Interviewer: The target is a putative esterase from an alphaproteobacterium, possibly one domain of it, and the binder is a 66-residue minibinder.
Target sequence: MPEIGVALPSSLSGETSKVGDWIAADTGRQRPWLCGFSNGAAMAASLLLSNPGAYSGLIMIGGCFAVEDGDLPDNGLLDKPVLFCRGQFDDVIPRHKFEQAEAYLSGPSGARATFIPYEGGHELPLPIKAAVQGWLGAESR
Starting binder sequence: QERSYPILWILDGEGRLLRYIRVRSGSDVAVLYDANGREVAELPAKRAGDEYTFDPDDAEALLIAQ

A model of the two together, with the target as the first chain:
Amino acid sequence: MPEIGVALPSSLSGETSKVGDWIAADTGRQRPWLCGFSNGAAMAASLLLSNPGAYSGLIMIGGCFAVEDGDLPDNGLLDKPVLFCRGQFDDVIPRHKFEQAEAYLSGPSGARATFIPYEGGHELPLPIKAAVQGWLGAESR
Amino acid sequence: QERSYPILWILDGEGRLLRYIRVRSGSDVAVLYDANGREVAELPAKRAGDEYTFDPDDAEALLIAQ
Repeated sequence: MPEIGVALPSSLSGETSKVGDWIAADTGRQRPWLCGFSNGAAMAASLLLSNPGAYSGLIMIGGCFAVEDGDLPDNGLLDKPVLFCRGQFDDVIPRHKFEQAEAYLSGPSGARATFIPYEGGHELPLPIKAAVQGWLGAESR
Repeated sequence: QERSYPILWILDGEGRLLRYIRVRSGSDVAVLYDANGREVAELPAKRAGDEYTFDPDDAEALLIAQ
């Protein structure tokens, strides 16, 4: 999958705001869950960080945060449920970006993070779908 | 044949798909779709050269609301 990048361009915050406005206008009173893979995971995370009150939680699959580690705010995801899934053999996303994301989620973010590594590369295996659905069911009770 | 799949899935608390965002085939325009694949809105910002293209099998595996 040669087209999948680690992070979106530095203009992500502007695009994130426009996408967030779309979602708010379309979903109305709902607080939806955001799920993304690879670059989409970075976008989903940025949407939640920019407007935590608009969303229930986040599912990141095979992705990382779009910004440098030092630019992630303390308590940026306070009390937000976050599922972080990655392929154990994923060589498309740099290891240090996965490590940075995991470190932020497990500590400074304030998130209620769950980590699910899976046997695979930069891909979406079928077992991860069931795990995501099960996790959502538990978090939505 | 479409070879890309959603950038982003927007789900309800049951894991059902409410909307998704995908790059429109053959363009650099990101589009918000309803759960039936109807176009709801175009993303205002262009994403030139960053088309998200994935293996069709990966796309089917990611249909978590279906």
How does the starting design sit?

Designer: Its first strand runs beside a target strand. Binder Trp9 and Leu11 make paired backbone hydrogen bonds with target Cys35 and Trp33, while Leu8 touches Ala44 and Ile10 lies against Ile23 and Pro32. Farther along, binder Leu32, Ala41, Leu43 and Pro44 gather around target Trp22, and Arg19 forms a salt bridge with Asp26. All of this is computed, not measured: a structure prediction model supplies the poses, and its confidence in the interface stands in for the effect of each edit.

Interviewer: Take Ile10 to Leu, on the first strand. What happens?

Designer: This mutant is predicted to bind better than the starting design, so it becomes the running best. Leu10 keeps the old neighbors, target Ile23 and Pro32, though the pose shifts. Both side chains are greasy and equal in size, and the contacts don't explain the gain.

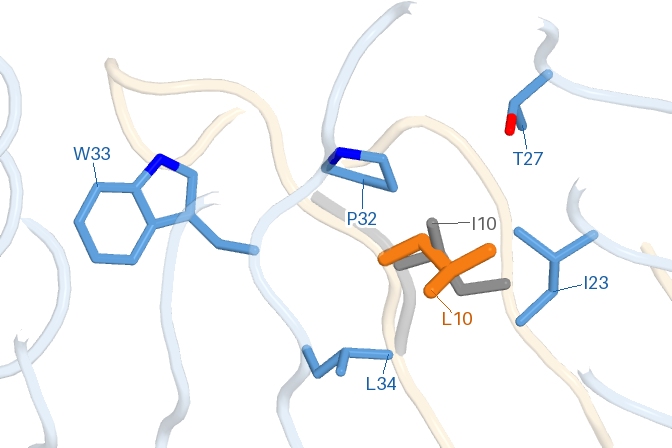
Close-up of Ile10 to Leu, with the old side chain gray, the new one orange and target residues including Ile23, Pro32 and Trp33 blue. Only one of the repeated predictions is pictured each time, with dashes for its possible hydrogen bonds; the discussion ignores those that don't recur across predictions.

Interviewer: Next, two edits on that strand: Tyr5 to Trp and Leu11 to Phe.

Designer: The pair is predicted to bind worse, and the running best stays. Tyr5 touches target Phe37 and Leu124; Trp5 lies against Glu15 instead. Phe11 keeps the backbone pairing with Trp33 and adds Cys35 and Leu136. Perhaps the larger rings disturb a close-fitting strand, but the two edits can't be separated.

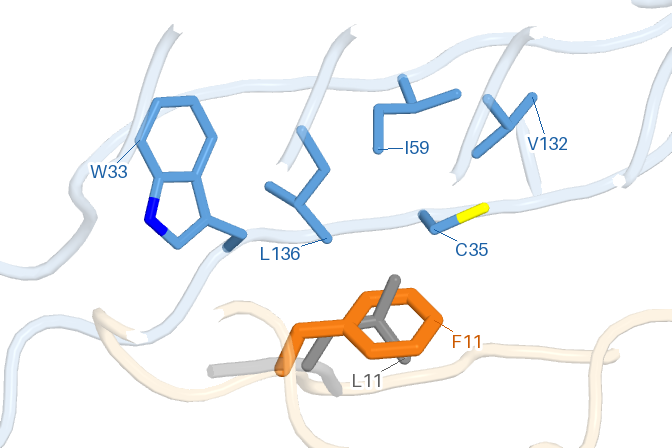
Close-up of Leu11 to Phe, with target Trp33, Cys35 and Leu136 among the residues drawn.

Interviewer: What about the far end, with Glu60 to Gln and Gln66 to Asn?

Designer: That mutant scores level with the running best, which is kept. Neither position has a lasting target contact before or after. The likely reason is simple: side chains that don't meet the target have little to change there.

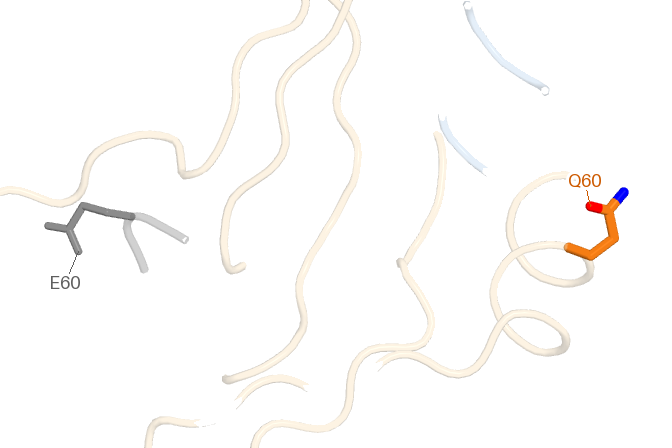
Close-up of Glu60 to Gln, where no target residue is close enough to be drawn.

Interviewer: Now Leu11 to Ala, together with Glu60 to Ile.

Designer: The mutant is computed to be unfavorable and is dropped. Ala11 still pairs with the backbone of target Trp33, and residue 60 still has no steady partner. Elsewhere Trp9 loses Phe37 and Leu32 loses Asp26. Ala11 is much smaller than leucine, so lost bulk may matter, although Ile60 came along with it.

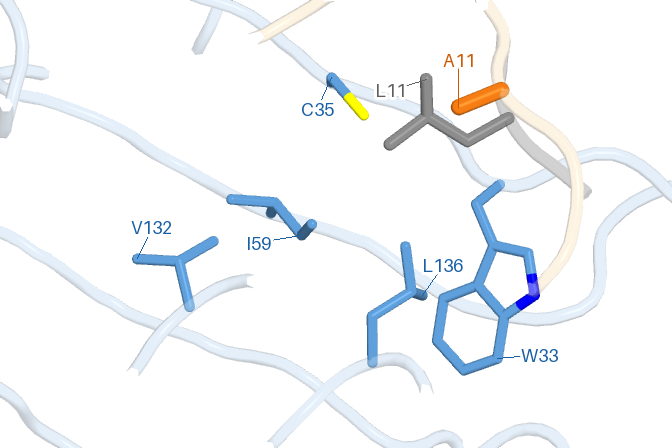
Close-up of Leu11 to Ala, with target Trp33, Cys35 and Leu136 among the residues drawn.

Interviewer: And Leu32 to Val with Leu62 to Lys?

Designer: No real difference is predicted, so the running best holds. Val32 stays on target Trp22 but gives up Asp26. In the loop, Leu62 only grazes Asn39, and Lys62 is just as loosely placed near Leu124, Leu126 and Lys129. Valine is still greasy, which probably suits Trp22.

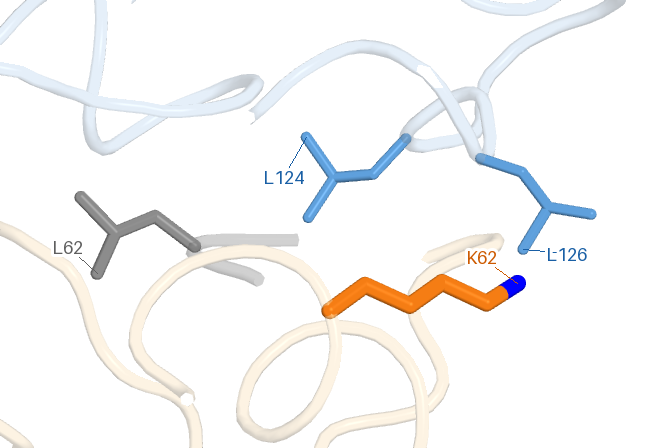
Close-up of Leu62 to Lys, with target Leu124 and Leu126.

Interviewer: A single edit, then: Leu63 to His.

Designer: It scores about even with the running best and isn't adopted. Neither the leucine nor the histidine has a lasting target contact in this pose, which probably explains the flat result.

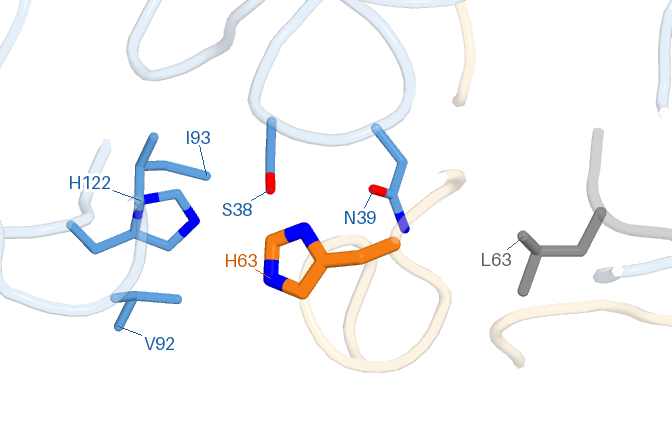
Close-up of Leu63 to His, with target Ser38, Asn39, Val92, Ile93 and His122.

Interviewer: Four edits together: Tyr5 to Phe, Leu10 to Asn, Leu32 to Met and Leu63 to Glu.

Designer: This mutant is predicted to bind far worse, and the running best stands. The model no longer settles on a trustworthy placement, so there are no new contacts to interpret. Asn10 does put a polar side chain where leucine met target Ile23 and Pro32, a plausible problem, but none of the four can be singled out.

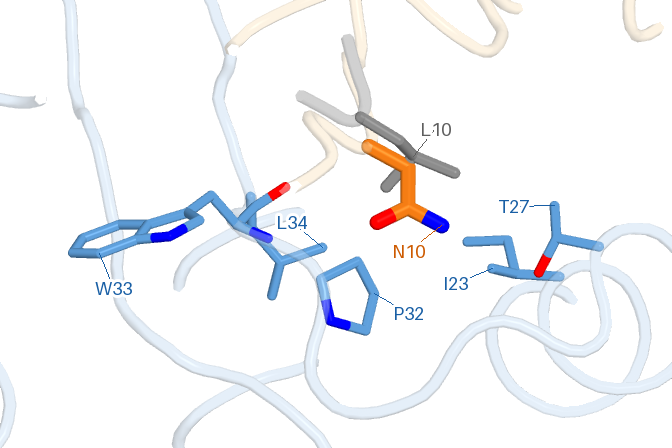
Close-up of Leu10 to Asn, with target Ile23, Thr27, Pro32, Trp33 and Leu34.

Interviewer: Pro6 to Tyr and Thr53 to Pro come next.

Designer: Together they score above the running best and replace it. Pro6 has no steady target contact; Tyr6 hydrogen-bonds to Glu15 and rests on Asn39, Gly40 and Met43. Position 53 touches nothing lasting either way. Tyrosine offers both a ring and a hydroxyl, which plausibly suits this mixed patch, though the pair isn't split.

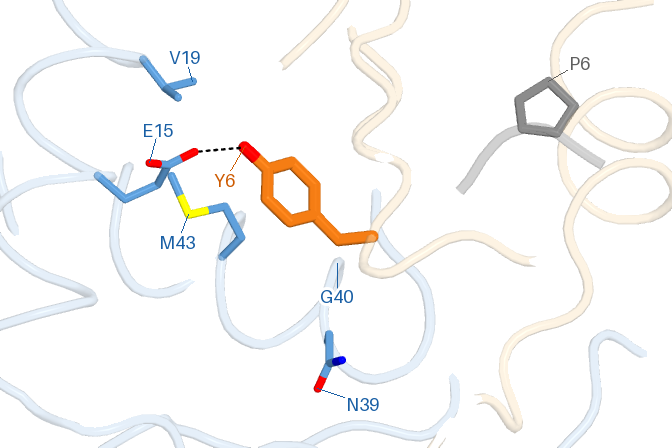
Close-up of Pro6 to Tyr, with target Glu15, Val19, Asn39, Gly40 and Met43.

Interviewer: Another four: Leu10 to Phe, Gly15 to Arg, Ala45 to Gly and Asp55 to Ala.

Designer: The set is computed to be strongly unfavorable and goes no further. Phe10 leaves target Ile23 for Trp33 and Leu136, and Arg15 also lands on Leu136. Gly45 and Ala55 give up light touches on Glu15 and Phe37. Arg47 gains a salt bridge with Glu15, yet Tyr6 loses Met43 and Trp9 loses Phe37. Phenylalanine may be too bulky for leucine's place, but the blame is shared among four edits.

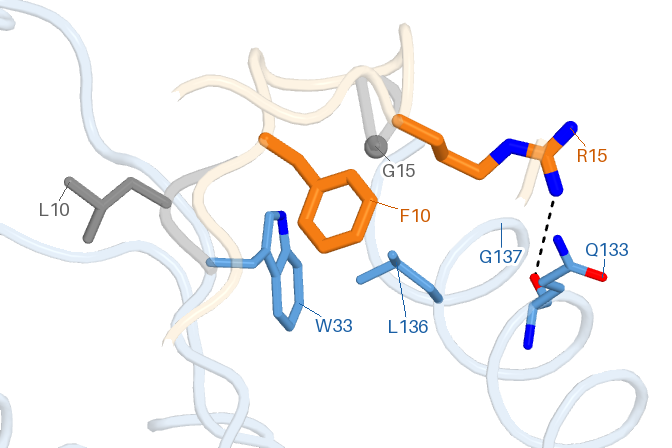
Close-up of Leu10 to Phe and Gly15 to Arg, with target Trp33, Gln133, Leu136 and Gly137.

Interviewer: Leu32 to Ile, paired with Leu63 to Phe?

Designer: The pair is predicted to bind better and becomes the running best. Ile32 keeps target Trp22 while letting go of Asp26. Leu63 merely brushes Leu124, Pro125 and Lys129, whereas Phe63 packs against Cys35, Lys129 and Val132. The larger aromatic surface at 63 is a reasonable explanation, but the edits aren't tested apart.

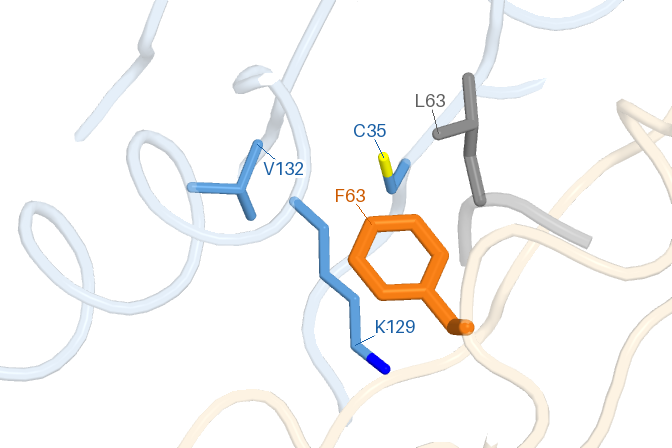
Close-up of Leu63 to Phe, with target Cys35, Lys129 and Val132.

Interviewer: Back on the first strand, Ile7 to Gln and Leu8 to Asn.

Designer: This mutant scores below the running best and is set aside. Gln7 grazes the same target residues as Ile7. The side chain of Asn8 hydrogen-bonds to the backbone of Cys35 and Gly40 and touches Met43, but Leu8's contact with Ala44 is gone. Polar side chains may fit poorly along this largely greasy stretch, even with new hydrogen bonds.

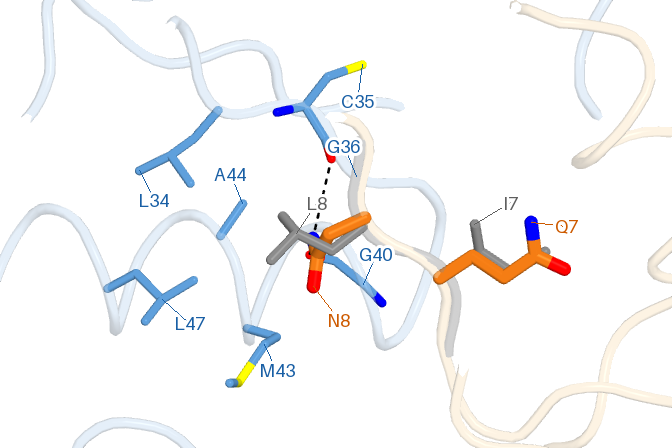
Close-up of Ile7 to Gln and Leu8 to Asn, with target Cys35, Gly40, Met43 and Ala44 among the residues drawn.

Interviewer: Then Leu8 to Ile, Asp28 to Ser, Lys46 to Asn and Glu51 to Leu.

Designer: They come out neutral overall, so nothing is carried forward. Ile8 touches target Gly40 and Met43 as well as Ala44. Asn46 hydrogen-bonds to Ser11 and Glu15, and Leu51 reaches several residues near the target's start, including Val6. Ser28 touches nothing. Tyr5 loses Asn39, but that hardly explains why so many added contacts bring no predicted gain.

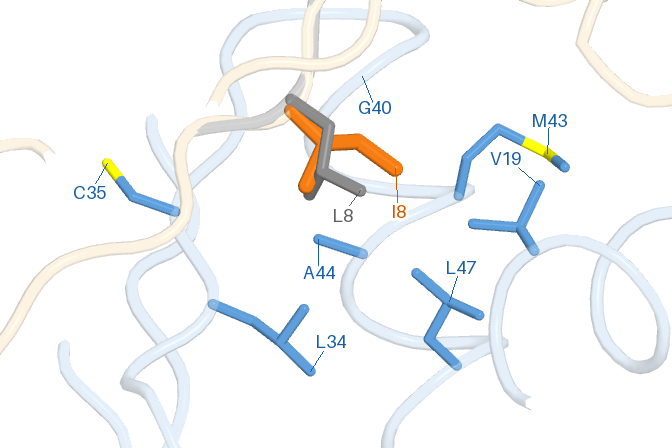
Close-up of Leu8 to Ile, with target Gly40, Met43, Ala44 and Leu47 among the residues drawn.

Interviewer: Leu8 to Val, this time with Phe54 to Tyr.

Designer: The result is a tie, and the running best remains. Val8 lies on target Gly40, Met43, Ala44 and Leu47, where Leu8 has only Ala44. Tyr54 keeps Phe37 and adds Ser38. Meanwhile Tyr6 no longer packs against Glu15, and Gly15 loses its backbone hydrogen bond to Gln133. Losses may offset gains.

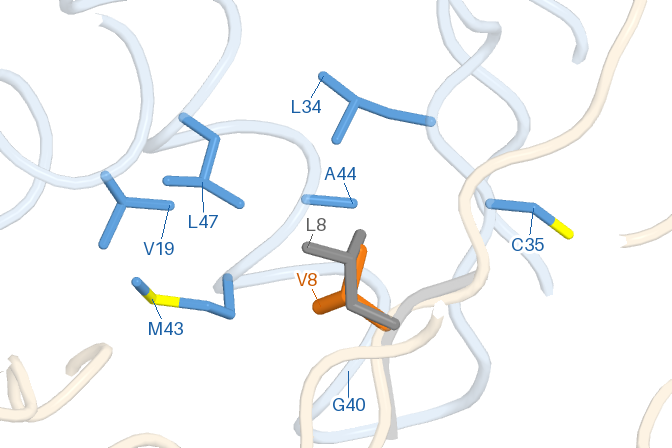
Close-up of Leu8 to Val, made alongside Phe54 to Tyr, with target Gly40, Met43, Ala44 and Leu47 among the residues drawn.

Interviewer: What do Ala45 to Lys and Pro53 to Asn do?

Designer: They are predicted to leave binding essentially unchanged, and the running best is kept. Lys45 adds a salt bridge to the existing contact with target Glu15, while Asn53 only skims Ser38, Asn39 and His122. Opposite charges suit each other, but a salt bridge at an exposed edge may add little.

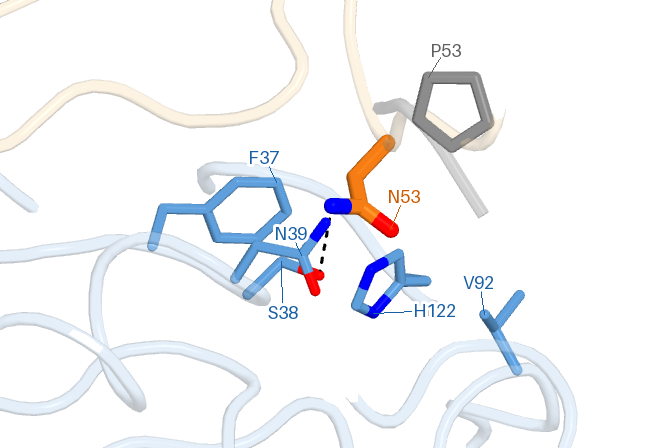
Close-up of Pro53 to Asn, with target Phe37, Ser38, Asn39, Val92 and His122.

Interviewer: Four more: Glu2 to Ser, Leu8 to Val, Tyr52 to Ser and Ala65 to Pro.

Designer: The combination is computed to be favorable and takes over as the running best. Val8 again spreads over target Gly40, Met43 and Ala44. Ser52 gives up Tyr52's packing on Ile4 and Val92, and positions 2 and 65 have no steady contacts. Val8 fits this greasy patch, yet it ties in its earlier pairing, so the gain can't be pinned on it.

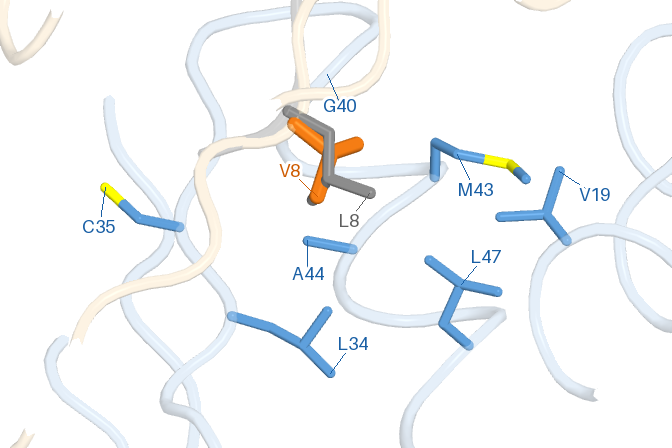
Close-up of Leu8 to Val, made alongside Glu2 to Ser, Tyr52 to Ser and Ala65 to Pro, with target Gly40, Met43 and Ala44 among the residues drawn.

Interviewer: Tyr6 to His, alone.

Designer: It is predicted to bind worse, so Tyr6 stays. Tyr6 hydrogen-bonds to target Glu15 and packs on Leu12, Asn39, Gly40 and Met43; His6 keeps only Asn39. Histidine is smaller and lacks tyrosine's hydroxyl, which probably accounts for the drop.

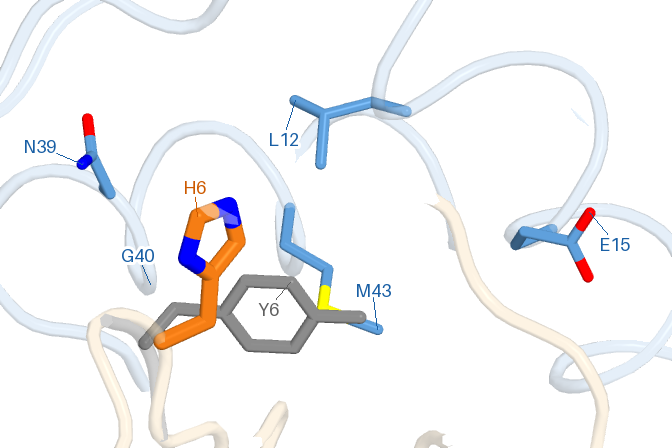
Close-up of Tyr6 to His, with target Leu12, Glu15, Asn39, Gly40 and Met43.

Interviewer: Another single edit: Ile32 to Arg.

Designer: This mutant scores far below the running best and is rejected. Ile32 packs on target Trp22; Arg32 gives that up for a salt bridge with Asp26. The likely cost is placing a charge where a greasy side chain meets an aromatic one, and Arg19 already pairs with Asp26.

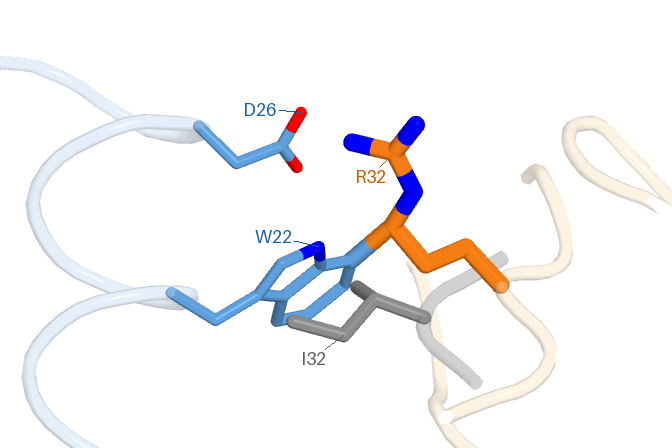
Close-up of Ile32 to Arg, with target Trp22 and Asp26.

Interviewer: And Leu18 to His with Phe54 to Leu?

Designer: The pair is computed to be unfavorable, leaving the running best in place. His18 swaps packing on target Gln30 for a hydrogen bond to Asp26. Leu54 stays on Phe37 but has no aromatic ring, a possible weakness. Tyr5 also loses Asn39, and the two edits can't be told apart.

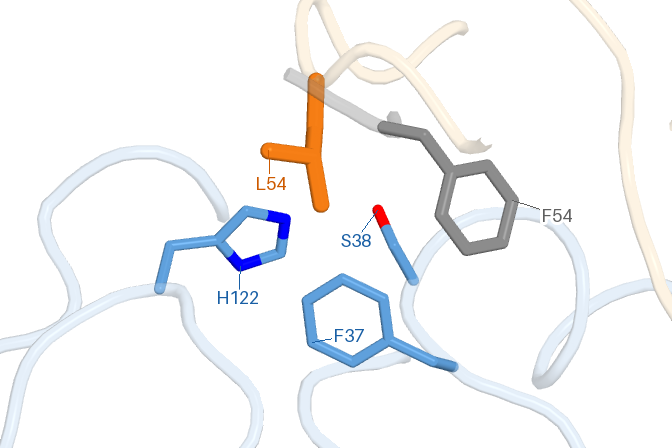
Close-up of Phe54 to Leu, with target Phe37, Ser38 and His122.

Interviewer: So which design finishes on top?

Designer: The mutant with Ser2, Val8, Ser52 and Pro65, which also carries the earlier Leu10, Tyr6, Pro53, Ile32 and Phe63. It is predicted to bind far better than the starting design.
Final binder sequence: QSRSYYIVWLLDGEGRLLRYIRVRSGSDVAVIYDANGREVAELPAKRAGDESPFDPDDAEALFIPQ

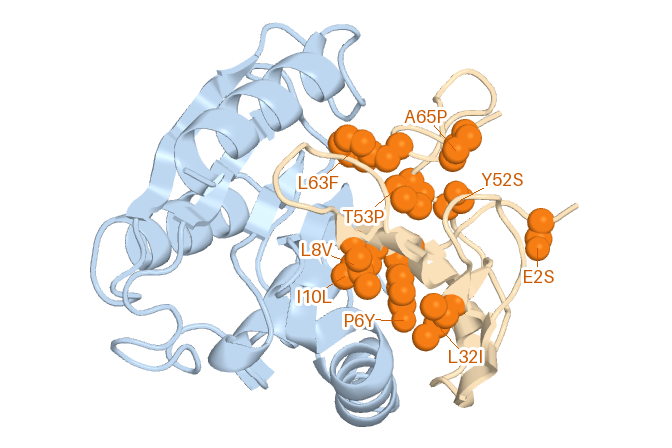
The whole final complex, with the target pale blue, the binder pale orange and the side chains that differ from the start shown as orange spheres.

Interviewer: What does this target want from a binder?

Designer: The predictions favor a first strand that pairs with the target backbone at Trp33 and Cys35 and carries greasy side chains of moderate size. At position 10, leucine beats isoleucine in a direct comparison, while asparagine and phenylalanine appear only in groups that fare far worse. Position 11 seems to prefer leucine over alanine or phenylalanine, and position 8 accepts leucine, isoleucine or valine; its asparagine comes in a losing pair.

Position 6 favors tyrosine, which meets both Glu15 and the surface around Met43; histidine alone is worse. Position 32 needs an uncharged, greasy side chain against Trp22: isoleucine and valine are tolerated, and arginine is strongly disfavored despite its salt bridge. Arg19 already serves Asp26. Phenylalanine at 63, near Cys35 and Val132, looks promising, though it was never tested alone.

What to avoid, then, is trading greasy packing at the center for a polar or charged contact. Extra contacts at the edge, such as Lys45 with Glu15, aren't predicted to help by themselves. Whether any of these designs truly binds remains unknown.